Scientist: How does a helical minibinder hold a site that mixes charged arginines with hydrophobic and aromatic side chains, many of them on loops? The target is a bacterial addiction module antidote protein of the HigA family.

The target sequence is: MIPEFAGTAESVSRDEGLYRPHPGDVFKRRCLSKSRLKQPEIAALMGISPKHLSRFINGHVSVQIELARKLESVTNISAAAWLNYQNAYDLYKTSSSKPAKQLIYG

The starting binder, of 88 residues, is: MIKLTKKELKRYARRALILVNILKRTHKKLQKAKKKGASKKIIETLEMKQDMLDFIIDRLYPIIKQHIAAGYYSAEEIYGSDEEYDED

A model of the two together, with the target as the first chain:
């Protein structure tokens, strides 16, 4: 018997080809706009340079686990959520070049 | 999670689809404006609009997805096309 490896039921997920912002834009829109602190002060709390924070905000630095933890510590938005924003952005950026399906199931 | 009725969730889904279409048009307009060398103010206005649309859409889809994943409704029930003449 071949195991069922079927994908989920029809997804209600947002289309990957639809615009998704870089997580730096999300940070600027949702977090920085409500902050009592300026960028250099926030960078100090995060343990990163002001230049590194600026590069993140401007879309030049991707969120990886270490940065996601630091973002959580200053925003209370979970590290998992930051990683999901990054994944959504990456899928959007690559959506026009995804391979044709050639499924390995029977 | 607070369970929404089918009618309420269909309204969320209809709104999400409308906003998705607006976001697609806004994104295309932004790309054209950049290519034509439009002013910084025009570019920033379009960027703000698409970011606001993304924020709203990103709050709607998880609610809809969670209700379907919980088994309260099927995707077909919620996204069915019987709302063709009832767009807001």
């Amino acid at each position: 018997m071949i195991p069922e490896f079927a994908g989920t039921a029809e997804s209600v997920s947002r289309d990957e080809g639809l615009y998704r912002p870089h997580p730096g834009d999300v940070f600027k829109r949702r977090c920085l706009s409500k902050s009592r602190l300026k960028q250099p002060e926030i960078a100090a709390l995060m343990g990163i340079s002001p230049k590194h924070l600026s590069r993140f905000i401007n879309g030049h630095v991707s969120v990886q686990i270490e940065l996601a933890r630091k973002l959580e510590s200053v925003t209370n938005i979970s590290a998992a959520a930051w990683l999901n924003y990054q994944n959504a952005y990456d899928l959007y950026k690559t959506s026009s070049s995804k391979p044709a399906k050639q499924l390995i199931y029977g | 999670m607070i369970k929404l009725t089918k009618k309420e969730l269909k309204r969320y889904a209809r709104r999400a689809l409308i906003l998705v279409n607006i976001l697609k048009r806004t994104h295309k307009k932004l790309q054209k404006a950049k290519k034509k060398g439009a002013s910084k103010k025009i570019i920033e206005t379009l960027e703000m609009k698409q970011d606001m649309l993304d924020f709203i859409i990103d709050r709607l889809y998880p609610i809809i997805k969670q209700h379907i994943a919980a088994g309260y409704y099927s995707a077909e029930e919620i996204y069915g096309s019987d709302e063709e003449y009832d767009e807001d």

Colleague: It has to satisfy the polar groups while fitting closely around the greasy ones. All structures and binding effects here are inferred by computation, not measured. Each mutant is built on and compared with the reference, meaning the best design so far.

Scientist: Does changing the binder's Asp54 to Arg leave affinity intact?

Colleague: No, predicted affinity drops sharply. Asp54, on helix 2, forms salt bridges with target Arg14 and Arg20 and rests against Pro21. The mutant has no reliable bound arrangement, plausibly because its new positive charge repels those arginines.

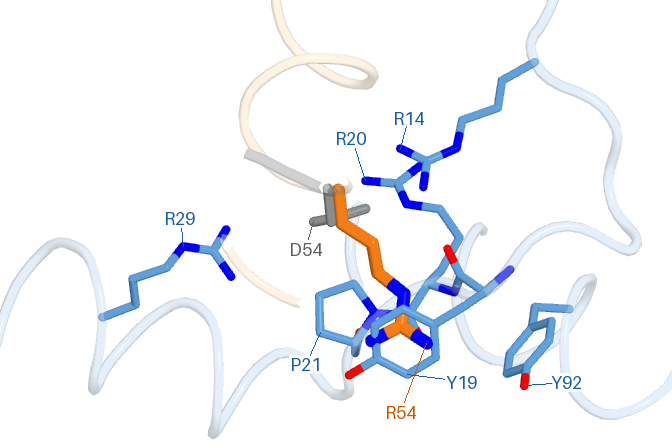
Asp54 to Arg is overlaid on the reference pose, with the old side chain gray, the new one orange, and target residues, including Arg14, Arg20 and Pro21, blue. Throughout, dashed lines are the polar contacts of just the one model drawn; the text counts only contacts that most of the models share.

Scientist: Would a mutant with Leu23 to Ala, Asp51 to Asn and Tyr61 to Leu bind more weakly than the reference, or more strongly?

Colleague: Far more weakly, the predictions say. In the reference, Leu23 touches target Leu18, Asp51 hydrogen-bonds to target Tyr19 and touches Arg29, and Tyr61 lies against target Ser13 and Arg14. The mutant cannot be placed with confidence, and no single substitution can be blamed.

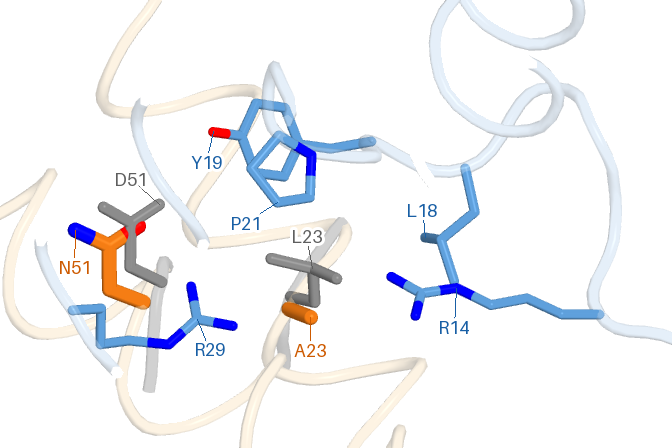
Asp51 to Asn and Leu23 to Ala are overlaid on the reference pose near target Leu18, Tyr19 and Arg29.

Scientist: Characterise the binding outcome of Leu23 to Phe.

Colleague: Severely impaired binding is predicted. Leu23 reaches from helix 1 to target Leu18, whereas phenylalanine yields no convincing complex. Both are hydrophobic, so the ring's bulk or shape may be the trouble.

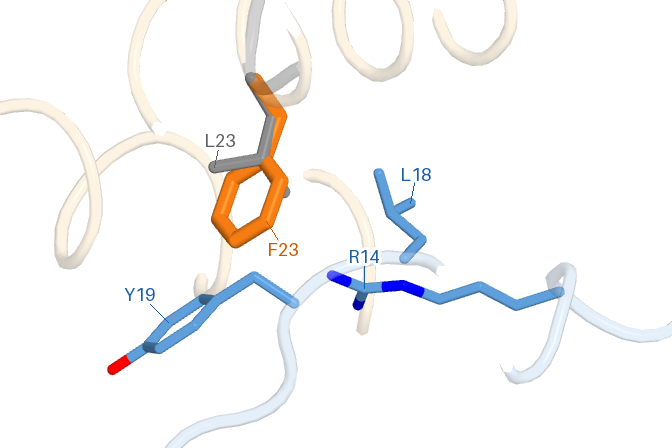
Leu23 to Phe is overlaid on the reference pose beside target Arg14, Leu18 and Tyr19.

Scientist: I'm deciding whether to order Gln50 to Phe. Does it bind better or worse?

Colleague: Much worse, by prediction. Gln50, on helix 2, lies against target Tyr19. Pairing aromatic rings can be favorable, but requires room and suitable geometry, and this mutant finds no dependable pose.

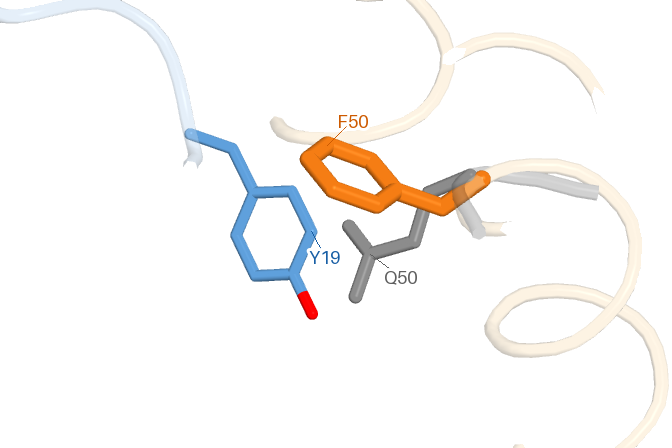
Gln50 to Phe is overlaid on the reference pose beside target Tyr19.

Scientist: Does Gln50 to Tyr preserve affinity?

Colleague: No, computed affinity falls steeply. The glutamine's contact with target Tyr19 again gives way to an uncertain placement, so adding a hydroxyl does not rescue the ring.

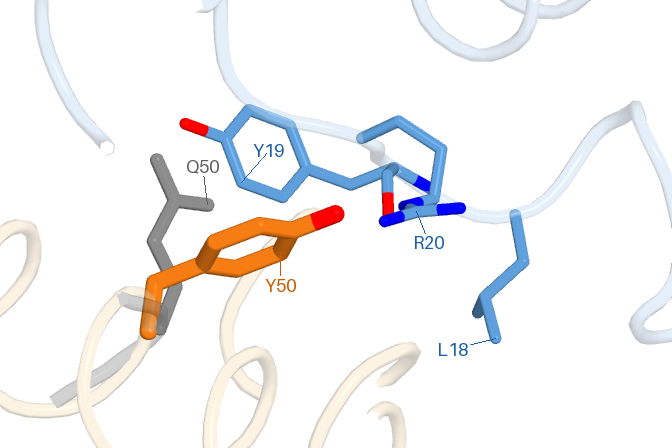
Gln50 to Tyr is overlaid on the reference pose near target Leu18, Tyr19 and Arg20.

Scientist: Would Gln50 to Met, Lys65 to His and Ile68 to Met together weaken binding or strengthen it?

Colleague: Greatly weaken it, as modelled. Besides Gln50 meeting target Tyr19, the reference has Lys65 hydrogen-bonding to target Ser13 and Ile68 touching target Val12. The mutant's position is too doubtful to say what replaces these contacts.

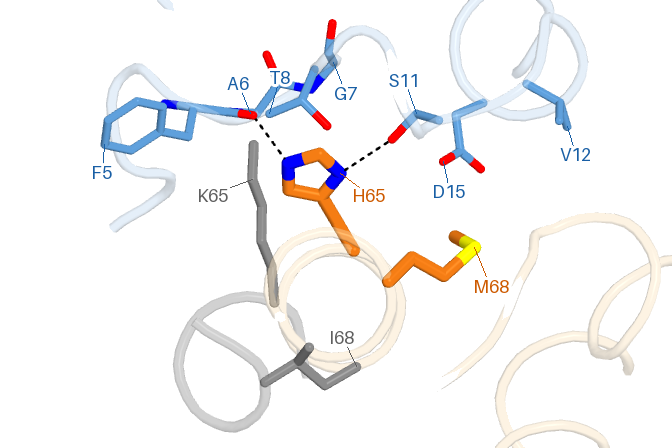
Lys65 to His and Ile68 to Met appear with target residues including Thr8, Ser11, Val12 and Asp15.

Scientist: Characterise the outcome of Gln50 to Met alone.

Colleague: Heavily impaired predicted binding, with no trustworthy pose. Methionine is flexible and close to glutamine in size, which suggests that the polar amide matters beside target Tyr19, although the contacts do not show why.

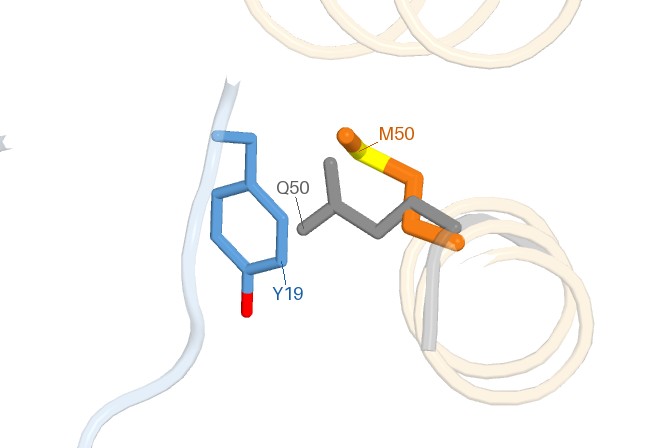
Gln50 to Met is overlaid on the reference pose next to target Tyr19.

Scientist: Suppose I order Asp54 to Asn. Does it bind better or worse?

Colleague: Better; predicted binding improves, and this becomes the reference. Position 54 trades its salt bridges to target Arg14 and Arg20, and its contact with Pro21, for a hydrogen bond to Arg14. Binder Asp58 gains a salt bridge to Arg14, and binder Met48 now meets target Arg29. Meanwhile, binder Leu23 leaves target Leu18, His27 loses its hydrogen bond to target Tyr92, and Asp51 stops nestling against Arg29. A neutral amide may suit this spot because Asp58, a helical turn away, can take over the charge pairing.

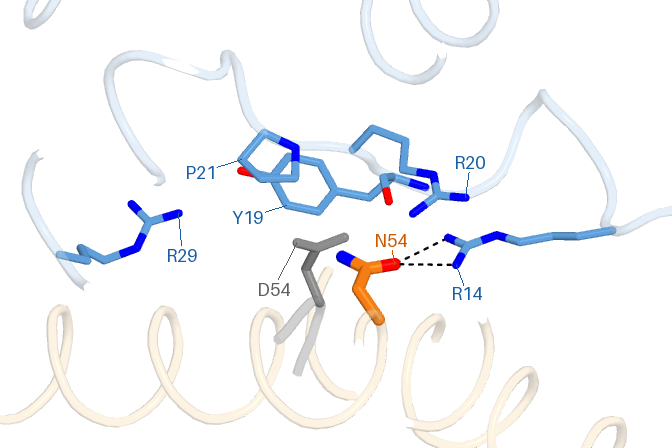
Asp54 to Asn appears among target Arg14, Tyr19, Arg20, Pro21 and Arg29.

Scientist: Does Met48 to Asp leave affinity intact?

Colleague: No, modelled affinity drops. This helix 2 position exchanges contact with target Arg29 for a salt bridge to Arg30. Binder Asp51 also pairs with Arg30 and Asn54 touches target Arg20, but Lys65 loses target Ala9. Exposed salt bridges may not repay the lost packing and the cost of displacing water.

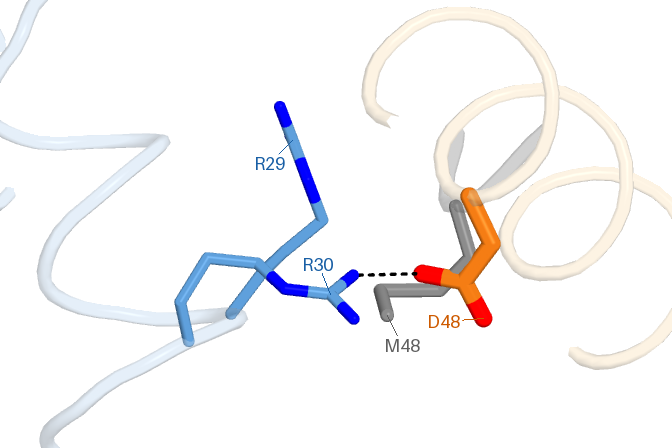
Met48 to Asp appears with target Arg29 and Arg30.

Scientist: Would the Gln50 to Asn mutant bind more weakly or more strongly?

Colleague: More weakly, by prediction. Where glutamine rests against target Tyr19, the shorter asparagine only grazes Tyr19 and Pro21. The binder shifts, bringing its Leu30, Asp51 and Asn54 against target Tyr19, Arg30 and Arg20, respectively. Its Val20 loses target Leu18, and Lys65 loses target Ala9 and a salt bridge to Glu10. Position 50 seems to need glutamine's reach as well as its amide.

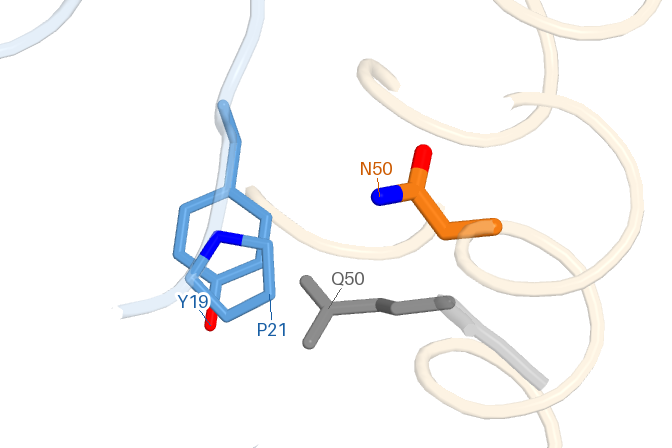
Gln50 to Asn appears with target Tyr19 and Pro21.

Scientist: Characterise the combination of Glu47 to Asp, Asp51 to Glu and Lys65 to Leu.

Colleague: Greatly impaired binding is expected. In the reference, Glu47 and Asp51 form salt bridges with target Arg29, while Lys65 touches target Ala9, pairs with Glu10 and hydrogen-bonds to Ser13. No credible complex emerges for the mutant. The acids change reach and the lysine's charge disappears, but these effects cannot be separated here.

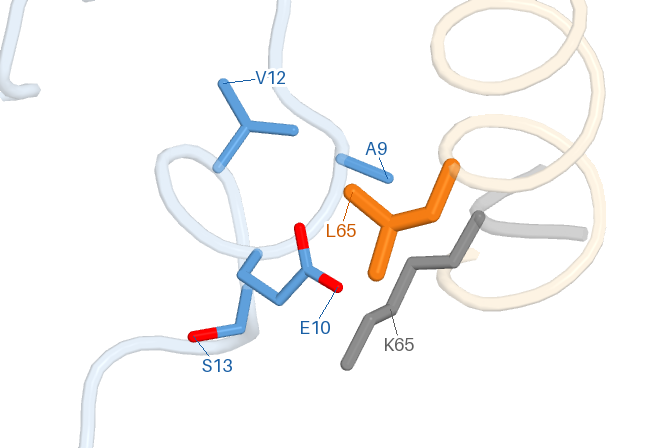
Lys65 to Leu appears with target Ala9, Glu10, Val12 and Ser13.

Scientist: I'm considering ordering a mutant with Met1 to His, Ile68 to Val and Glu84 to Asp. Is it better or worse?

Colleague: Better; computed binding improves, and all three substitutions join Asn54 in the reference. Ile68 touches target Ala9 and Val12; the smaller valine keeps these and adds Gly7 and Thr8, while binder Ile64 also reaches Val12. Positions 1 and 84 make no lasting target contact before or after. A closer fit at this end of helix 2 is plausible, though valine's contribution is not isolated.

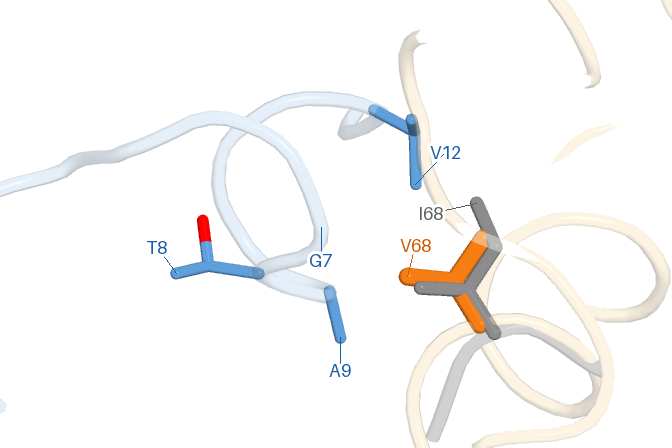
Ile68 to Val appears with target Gly7, Thr8, Ala9 and Val12.

Scientist: Does Gly80 to Ser leave affinity intact?

Colleague: Yes, predicted affinity is about the same. Neither residue in this binder loop consistently reaches the target. The reference keeps glycine.

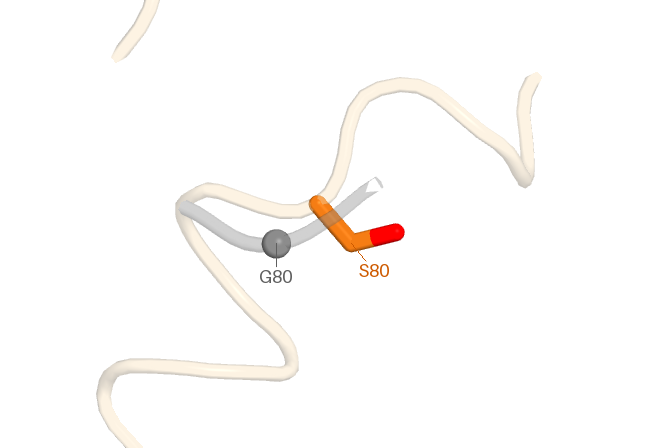
Gly80 to Ser is shown, with no target residue near enough to draw.

Scientist: Would the Val20 to Ser mutant bind more weakly or more strongly?

Colleague: More strongly, as modelled, so Ser20 enters the reference. Both side chains sit on helix 1 against target Leu18. Serine is smaller and more polar, but the unchanged contacts do not explain the gain.

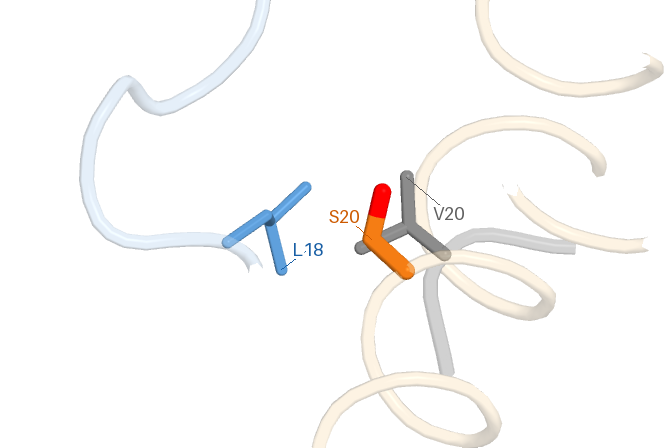
Val20 to Ser appears beside target Leu18.

Scientist: Characterise the binding outcome of Tyr61 to Asp.

Colleague: Strongly impaired predicted binding. The tyrosine on helix 2 spreads across target Val12, Ser13 and Arg14, whereas aspartate merely brushes Arg14. Binder Ile64 also loses Val12 and Lys65 loses its hydrogen bond to Ser13, though Ala75 gains target Gly7. An opposite charge near arginine apparently cannot replace the ring's broad surface.

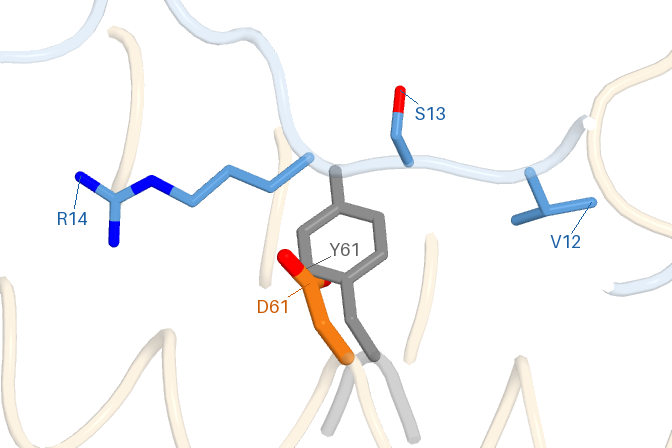
Tyr61 to Asp appears with target Val12, Ser13 and Arg14.

Scientist: If I order Asp58 to Pro, should I expect better or worse binding?

Colleague: Far worse is the prediction, with no well-defined bound pose. Proline cannot make aspartate's salt bridges to target Arg14 and Arg20. It also lacks a backbone amide hydrogen and may distort helix 2, so either effect could contribute.

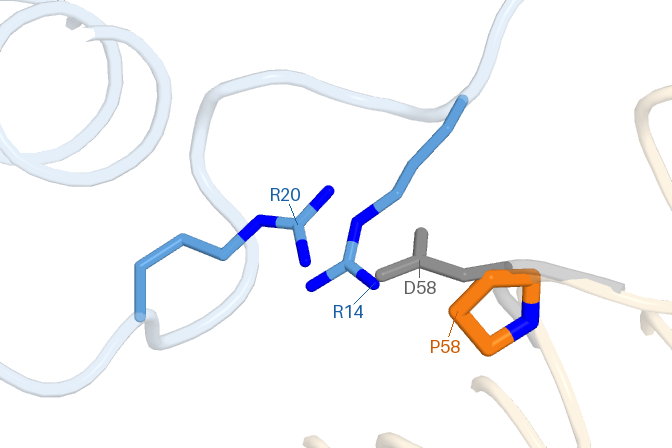
Asp58 to Pro is overlaid on the reference pose near target Arg14 and Arg20.

Scientist: Does Lys65 to Met preserve affinity?

Colleague: Yes, computed affinity is roughly unchanged, and the reference keeps lysine. Methionine gives up the salt bridge to target Glu10 and the hydrogen bond to Ser13, yet still lies along Ala9, Val12 and Ser13. That suggests packing by a long side chain matters more here than charge.

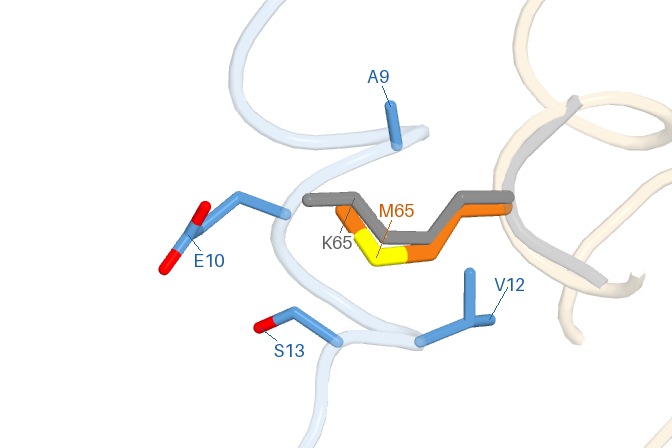
Lys65 to Met appears with target Ala9, Glu10, Val12 and Ser13.

Scientist: Which design is best overall?

Colleague: The one carrying Met1 to His, Val20 to Ser, Asp54 to Asn, Ile68 to Val and Glu84 to Asp. It is predicted to bind far better than the start, with a confidently modelled interface.

Its sequence is: HIKLTKKELKRYARRALILSNILKRTHKKLQKAKKKGASKKIIETLEMKQDMLNFIIDRLYPIIKQHVAAGYYSAEEIYGSDEDYDED

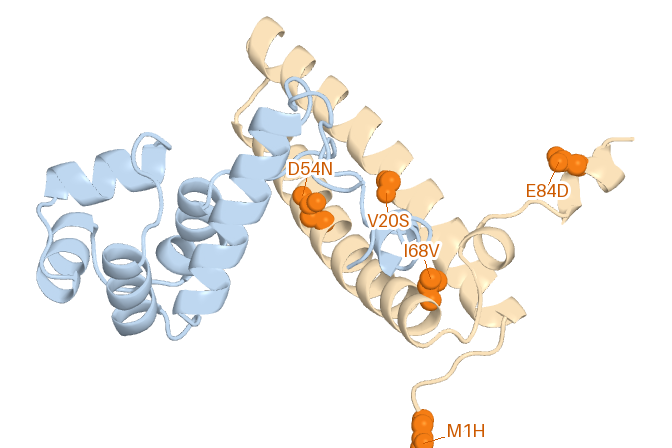
The whole final complex shows the target in pale blue and the binder in pale orange, with side chains that differ from the start as orange spheres.

Scientist: What does this target want from a binder?

Colleague: The predictions favor an interface carried mainly by helix 2. Its acids meet the target's arginines: Glu47 and Asp51 pair with Arg29, and Asp58 with Arg14 and Arg20. Between them, neutral Asn54 hydrogen-bonds to target Arg14 and the Tyr19 backbone, and Gln50 offers a long polar side chain to Tyr19. Further along, packing dominates: binder Ile57 and the broad ring of Tyr61 cover target Arg14, while binder Tyr61, Ile64, a long Lys or Met at 65, compact Val68 and Tyr79 of helix 3 gather around target Val12. On helix 1, small Ser20 and Lys24 meet target Leu18, and His27 touches target Tyr19 and hydrogen-bonds to Tyr92.

In the binder, the predictions argue against arginine at 54, proline at 58, phenylalanine at 23, aspartate at 48 or 61, and aromatic, nonpolar or shorter replacements for Gln50. They favor acids at particular positions, supported by close packing, over simply adding negative charge near the target's arginines.